Student: The target is the protein component of ribonuclease P, the enzyme that trims precursor tRNAs, from an unclassified Candidatus Omnitrophota bacterium. Its site is a mostly helical surface with both hydrophobic and charged side chains.

Target sequence: MHSHSFSRKESLKKNSSIKAVLDNGICHKSKSINVYILKNPRANINKAAFICKKALHQKKSVLRNRVRRILKEAYRQTKFILPAGYDIVIVGTKITQDTLSKEIEREILNVFKKIAFSDIKK

Starting minibinder, 68 residues: NDEGLSGEERAERRKEYKKEIKELTFDIKFILNMVKAFVKQGEYKRALAMAKGAVMFTKRKIRAIKML

Structure prediction before any mutation:
Amino acid sequence: MHSHSFSRKESLKKNSSIKAVLDNGICHKSKSINVYILKNPRANINKAAFICKKALHQKKSVLRNRVRRILKEAYRQTKFILPAGYDIVIVGTKITQDTLSKEIEREILNVFKKIAFSDIKK
Amino acid sequence: NDEGLSGEERAERRKEYKKEIKELTFDIKFILNMVKAFVKQGEYKRALAMAKGAVMFTKRKIRAIKML
């Protein structure tokens, strides 16, 4: 239960840091989301941001907030897979009212497994 | 149980749970291999986090089996 918390120190807050991940990170495209990952050699923890793509649910703040909540919840359930020291931005690109959070969780898990496997091999 | 579902709906629900069980089985194997790797590297904090994740996924698998 507590292993699935998301504290303030785990949040990627600075716009410049988010932009750096979007510009310089590796993009893993999936059905409903894009996951951007950037190694931060100065960091001992992972930091994440959750973005609803601009065109998705434009001007519909309740739905856009729901997208961010779904992404954050799915991240909480899957983050244990990642080694420490990554800055992550997860962008919801195709999430509707019918999208289940477990579907997003599966997509994130599949990306994170690939990253974790690659990291160990190095 | 699944009262109110047609025979076709029950079959589809059962098929979905069987798929989930397969996916979780594979996930648990992956996570346990990661535990072994982190222990080998001396990364005990990471290994423990992975082991807790394996317990969580095992609980999900048991719940899905009960839904069959």
């Amino acid at each position: 239960m507590h292993s699935h918390s998301f504290s303030r120190k785990e949040s990627l807050k600075k716009n410049s840091s988010i932009k750096a991940v979007l510009d310089n990170g590796i993009c893993h495209k999936s059905k409903s989301i894009n996951v951007y990952i950037l190694k931060n050699p100065r960091a001992n923890i992972n930091k994440a941001a959750f973005i609803c793509k601009k065109a998705l649910h434009q001007k519909k703040s309740v739905l856009r907030n729901r997208v961010r909540r779904i992404l954050k919840e799915a991240y909480r359930q899957t983050k244990f897979i990642l080694p420490a020291g990554y800055d992550i931005v997860i962008v919801g690109t195709k999430i509707t009212q019918d999208t289940l959070s477990k579907e997003i969780e599966r997509e994130i898990l599949n990306v994170f497994k690939k990253i974790a496997f690659s990291d160990i091999k190095k | 149980n699944d009262e109110g579902l047609s025979g076709e709906e029950r079959a589809e629900r059962r098929k979905e749970y069987k798929k989930e069980i397969k996916e979780l089985t594979f996930d648990i194997k992956f996570i346990l291999n990661m535990v072994k790797a982190f222990v080998k590297q001396g990364e005990y904090k990471r290994a423990l986090a992975m082991a807790k994740g394996a317990v969580m996924f095992t609980k999900r698998k048991i719940r899905a089996i009960k839904m069959l």

How do they fit together?

Tutor: All the structures and binding effects here are predicted, not measured. On the binder's first helix, Glu23 and Asp27 pair with target Arg106, and Asp27 also with target Lys113. Binder Phe30, Ile31, Met34, Ala37 and Phe38 cover a patch that includes the target's Phe80, Ile81, Ala116 and Ile120. The second helix adds packing around target Phe80.

Student: What does E43R do in the binder's loop?

Tutor: It gives a better predicted binder. Glu43 has no lasting partner, whereas arginine forms a salt bridge with target Asp119, so complementary charge is the likely benefit. Binder Gln41 also gains a hydrogen bond to the backbone of target Ile120, while binder Arg46 stops resting against target Pro83. This variant becomes the working design.

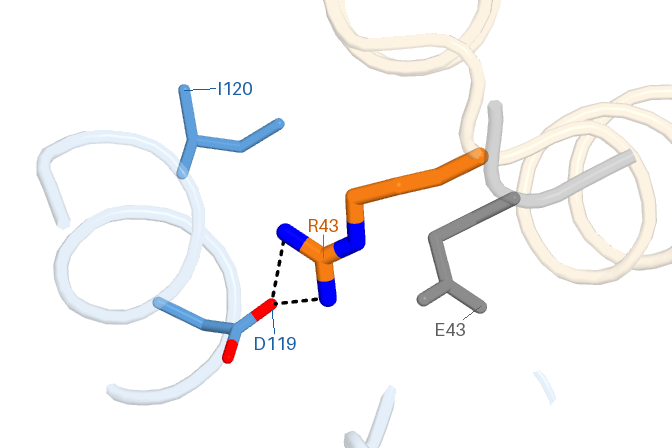
E43R beside target Asp119 and Ile120, with the old side chain gray, the new one orange and target residues blue. Dashes in these pictures mark polar contacts in a single prediction; only those that persist from model to model count as bonds in the text.

Student: And M50R, in the second helix?

Tutor: The modelled interaction gets much weaker. Met50 lies against target Phe80 and Ile81; arginine instead hydrogen-bonds to their backbone and that of Leu82. Binder Arg46 loses backbone bonds to that stretch, and binder Ala37 leaves target Ile120. The new charge probably sacrifices hydrophobic packing while competing with its neighbor.

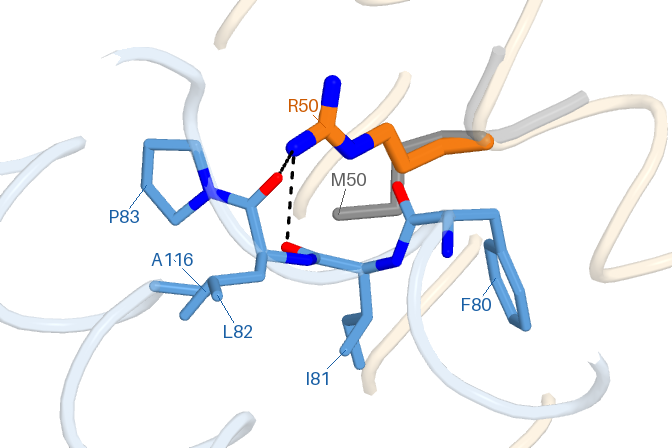
M50R with target Phe80, Ile81, Leu82, Pro83 and Ala116.

Student: How does M56I fare, further along that helix?

Tutor: It ranks about the same. Methionine touches target His4 and Phe80, while the shorter, branched isoleucine keeps only His4. Reaching Phe80 from here appears dispensable, but the working design retains Met56.

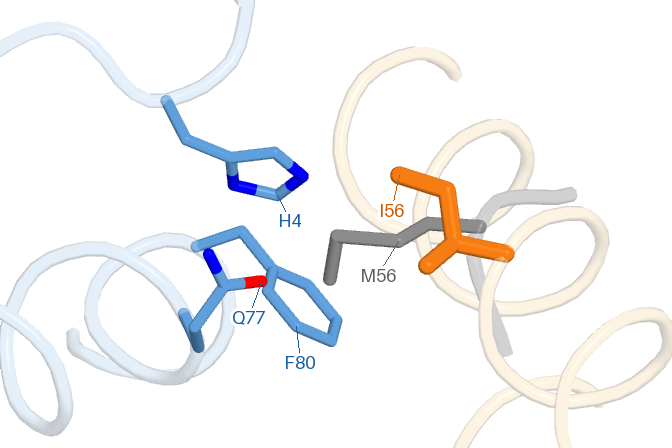
M56I near target His4, Gln77 and Phe80.

Student: What about F26Y, in the first helix?

Tutor: The predicted effect is neutral. Neither ring engages the target consistently, so the added hydroxyl seems to have nothing to contribute.

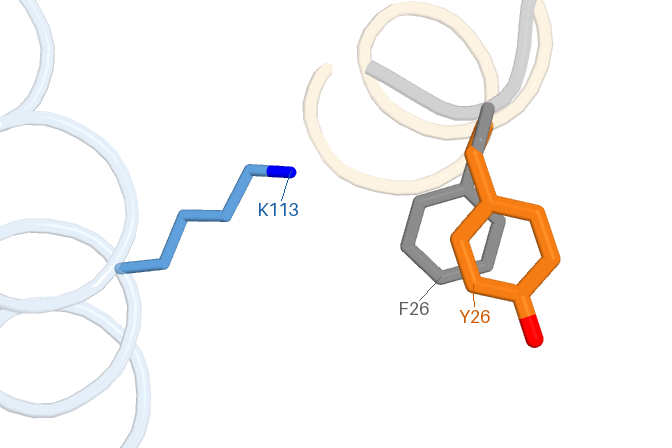
F26Y with target Lys113.

Student: And M67K, near the binder's C-terminus?

Tutor: The ranking hardly moves. This end of the second helix lies away from the target, which probably explains why a hydrophobic and a charged side chain serve equally well.

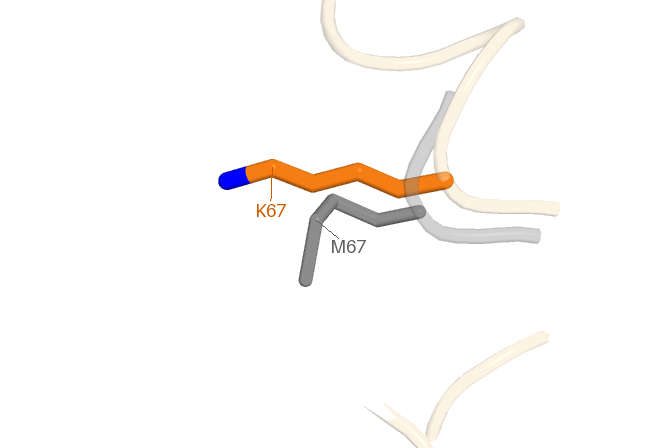
M67K, with no target residue near enough to draw.

Student: What happens with A49M, in the second helix?

Tutor: The modelled interaction is essentially unchanged. Alanine only grazes target Phe80, and methionine settles against it. Extra hydrophobic contact does not automatically improve a design.

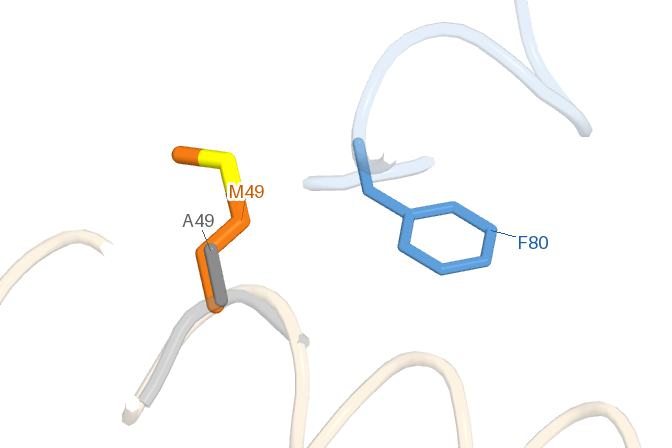
A49M beside target Phe80.

Student: How about reversing a charge on that helix with K52E?

Tutor: It is computed to be neutral. Lysine has no stable target contact, and glutamate merely brushes target Ser3. Binder Arg46 loses its bond to the backbone of target Leu82, at no evident cost.

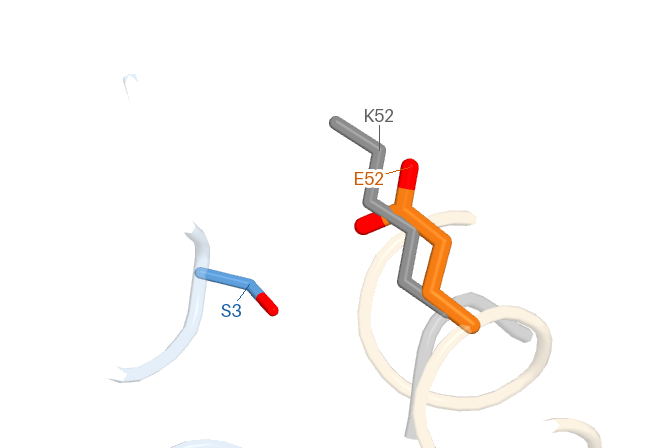
K52E near target Ser3.

Student: What does M34Y do in the first helix?

Tutor: It makes a poorer predicted binder. Met34 fits against target Ala116 and Ile120. Tyrosine keeps those, adds target Phe117 and hydrogen-bonds to the backbone of target Lys113. Nearby, binder Phe30 gains packing with target Ile81 and Leu109, but binder Ile31 loses Ile81, and binder Arg46 loses its bond to target Leu82. The rigid ring may disturb a fit that flexible methionine allows.

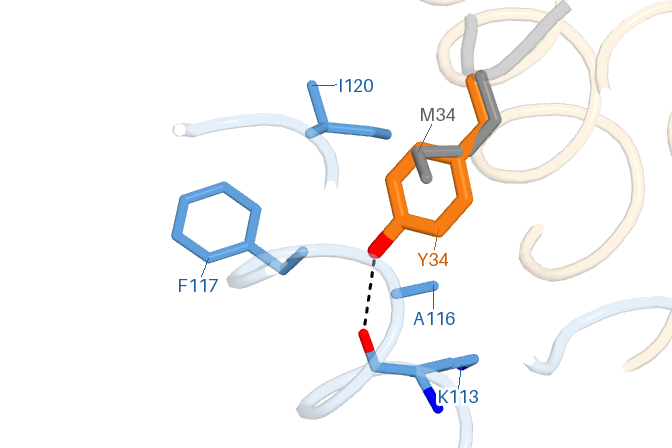
M34Y among target Lys113, Ala116, Phe117 and Ile120.

Student: And E20Q, earlier in that helix?

Tutor: It ranks level with the working design. Glutamate and glutamine both just skim target Lys102, so the negative charge appears to matter little.

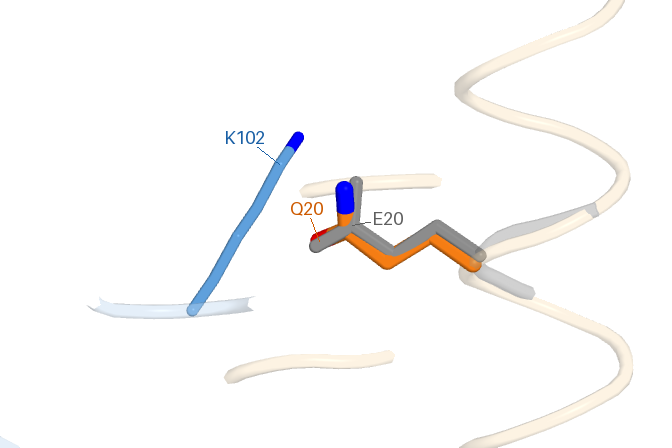
E20Q near target Lys102.

Student: How does R46V turn out, in the second helix?

Tutor: The modelled interaction gets stronger. Arginine hydrogen-bonds to the backbone of target Phe80, Ile81 and Leu82; valine gives that up and nestles against target Pro83. Binder Phe30, Met34 and Phe38 gain contact with target Ile81, Phe117 and Pro83, respectively, while binder Ile31 loses Ile81 and binder Met50 loses Phe80. A compact hydrophobic residue plausibly suits the proline ring and lets its neighbors settle. R46V joins E43R in the working design.

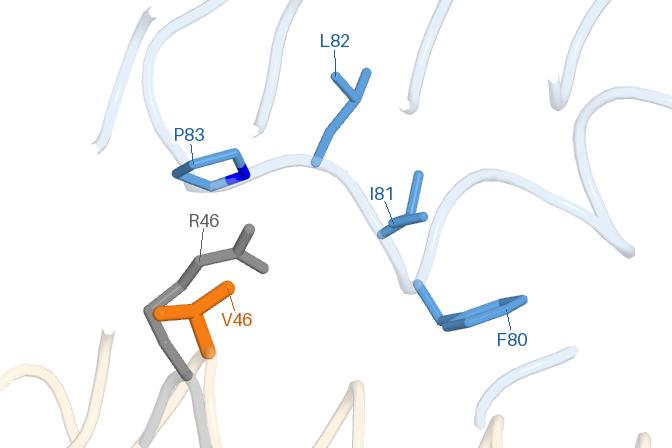
R46V with target Phe80, Ile81, Leu82 and Pro83.

Student: What about D27Y, in the first helix?

Tutor: The predicted effect is negative. Aspartate forms salt bridges with target Arg106 and Lys113. Tyrosine instead leans on target Leu109 and Lys113 and hydrogen-bonds to target Asn110. Although binder Ile31 regains target Ile81, binder Lys19 comes close to the similarly charged Arg106, and binder Arg60 loses its hydrogen bond to target Gln77. This basic patch seems to prefer an acidic partner.

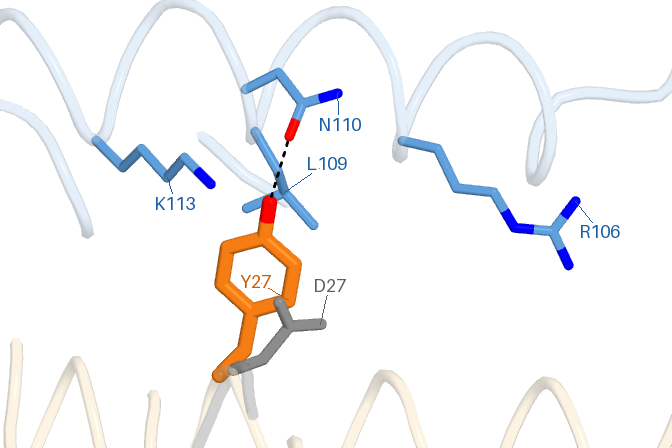
D27Y with target Arg106, Leu109, Asn110 and Lys113.

Student: And Q41M, at the end of that helix?

Tutor: That variant ranks lower. Glutamine's amide donates a hydrogen bond to the backbone of target Ile120, whereas methionine can only rest against that residue. The polar bond is apparently worth more here.

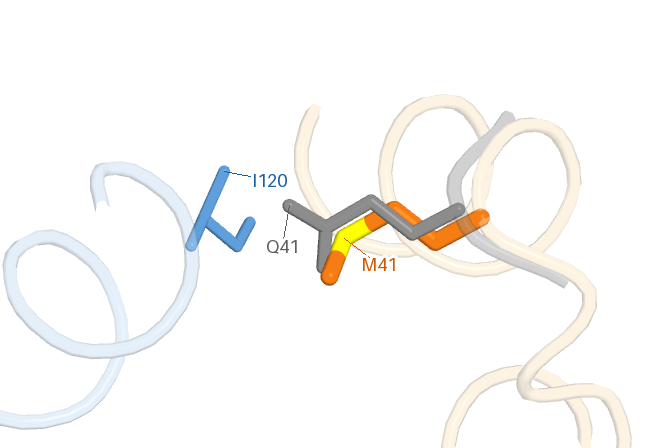
Q41M beside target Ile120.

Student: Back in the second helix, what does A49R do?

Tutor: It is an equally good predicted binder. Where alanine scarcely reaches target Phe80, arginine lies along it and bonds to the backbone of target Phe80 and Leu82. Binder Val46 loses target Pro83, perhaps offsetting the gain. Neither longer side chain helps, and Ala49 stays.

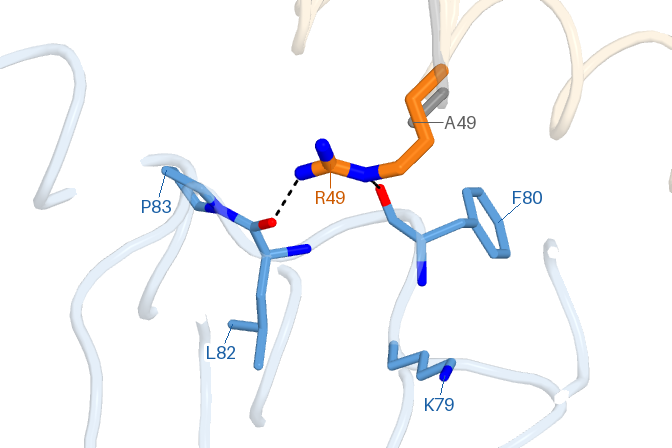
A49R with target Lys79, Phe80, Leu82 and Pro83.

Student: How about N33M, in the first helix?

Tutor: The predicted effect is negligible. Asparagine has no regular partner, and methionine reaches target Phe117. The contacts do not explain why this brings no benefit.

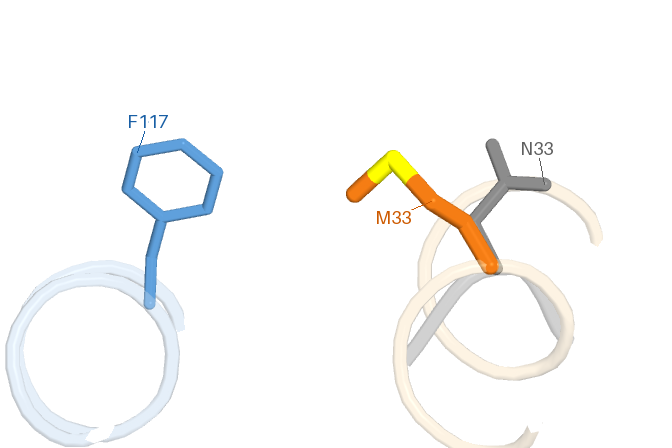
N33M beside target Phe117.

Student: And L24D, on the same helix?

Tutor: It is computed to be unfavorable. Both residues make only glancing contact with target Arg106, so the new acid gains no salt bridge. Binder Arg60 also loses its bond to target Gln77. Aspartate favors helices less than leucine does and may unsettle the binder, though the local contacts leave the cause unclear.

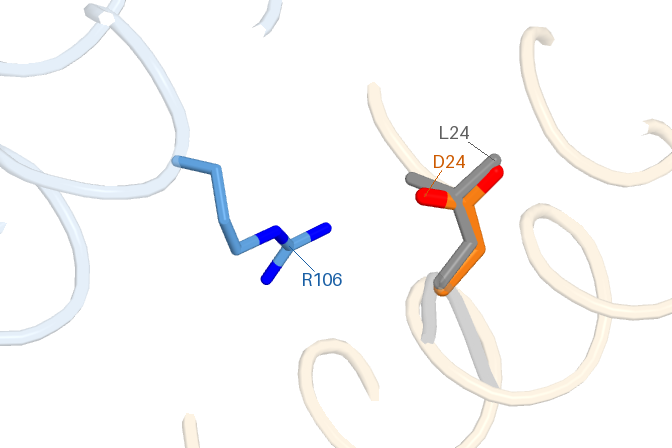
L24D near target Arg106.

Student: What happens with E20W?

Tutor: The modelled interaction holds steady. In the current working design, Glu20 forms a salt bridge with target Lys102, while tryptophan makes no persistent contact. Together with E20Q, this suggests that the charge is optional, perhaps because it is exposed to water.

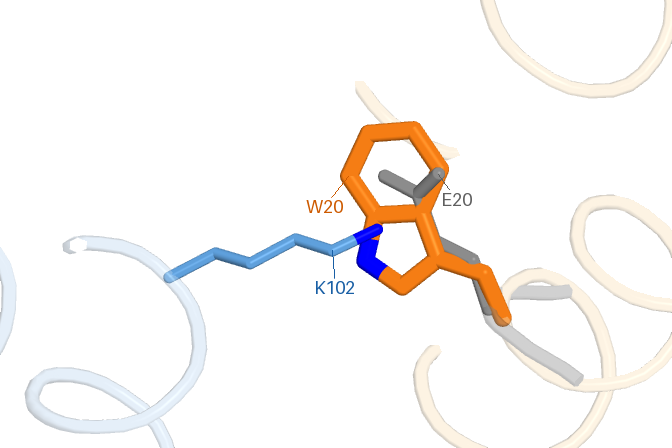
E20W with target Lys102.

Student: What does R43Y do in the loop?

Tutor: It ranks far lower. The salt bridge to target Asp119 disappears, and tyrosine finds no steady replacement. Binder Phe38 and Val46 both lose target Pro83, suggesting that the ring also disturbs nearby packing.

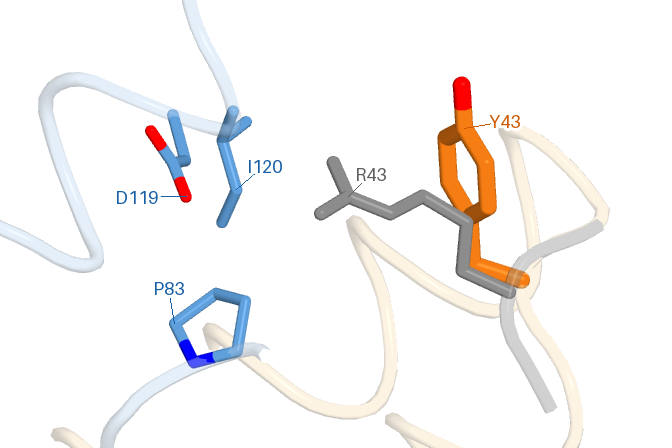
R43Y with target Pro83, Asp119 and Ile120.

Student: How does A37Y fare, in the first helix?

Tutor: The predicted effect is strongly negative. Either residue touches target Ile120, but with tyrosine, binder Phe38 loses Ile120, binder Met34 loses target Phe117, and binder Arg43 loses its bridge to target Asp119. The bulky ring probably wedges apart surfaces that alanine lets meet.

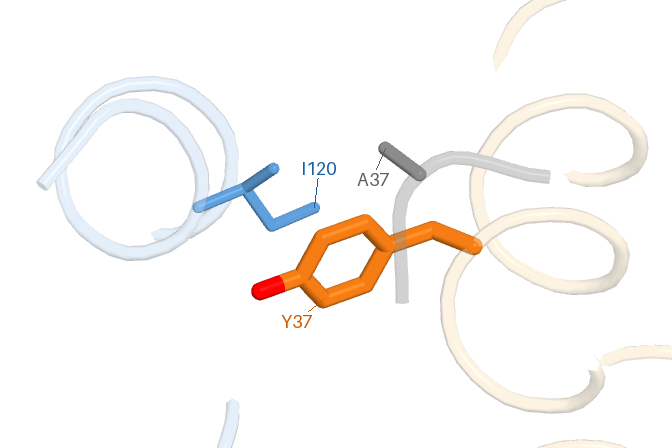
A37Y beside target Ile120.

Student: And R43V, in the loop?

Tutor: It is a much poorer predicted binder. Valine gives up the bridge to target Asp119 and has no lasting contact of its own. The first helix's contacts also shift: binder Glu16 pairs with target Lys102, and binder Ile31 and Met34 replace Phe30 against target Ile81. Meanwhile, binder Glu23 and Met34 lose packing with target Arg106 and Phe117, respectively. Glutamate, tyrosine and valine all lack arginine's salt bridge, making it the likeliest common explanation.

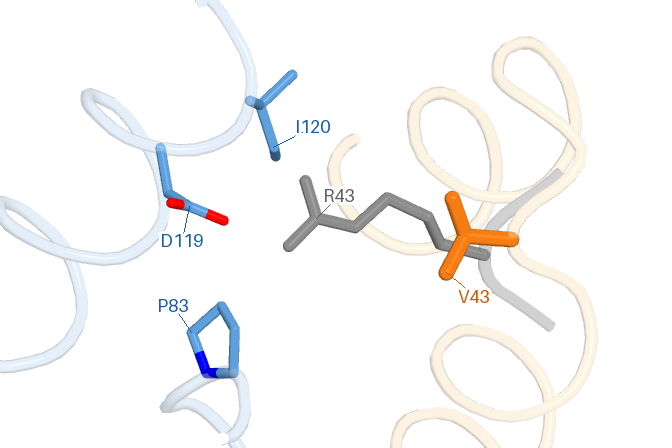
R43V with target Pro83, Asp119 and Ile120.

Student: Which design is best overall?

Tutor: E43R+R46V, which ranks far higher than the start and has a confidently predicted interface.

Its sequence: NDEGLSGEERAERRKEYKKEIKELTFDIKFILNMVKAFVKQGRYKVALAMAKGAVMFTKRKIRAIKML

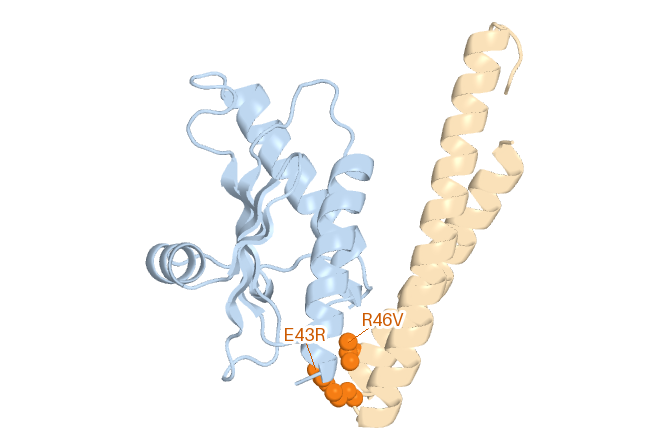
The final complex, with the target pale blue, the binder pale orange and the E43R+R46V side chains as orange spheres.

Student: So what does this target want from a binder?

Tutor: The predictions favor a closely fitted hydrophobic center flanked by complementary charges. Binder Phe30, Ile31, Met34, Ala37, Phe38, Met50 and Phe57 cover the target surface around Phe80, Ile81, Leu109, Phe117 and Ile120. Among those varied, binder position 34 does better with flexible methionine, 37 with small alanine and 50 with a nonpolar side chain. Compact Val46 suits target Pro83.

Around that center, the predictions favor binder Arg43 facing target Asp119, an acid at binder position 27 facing target Arg106 and Lys113, and a hydrogen-bond donor at binder position 41 for the backbone of target Ile120. Binder Glu23 pairs with target Arg106, and binder Arg60 with target Gln77 and Glu105, though no variant tests either directly.

They disfavor tyrosine's bulk at binder positions 34 and 37, arginine at 50, aspartate at 24, and trading the polar partners at 27, 41 or 43 for hydrophobic ones. The mutations at 20, 26, 33, 49, 52, 56 and 67 make little predicted difference, even when they add contacts, so judge a new contact together with whatever it displaces.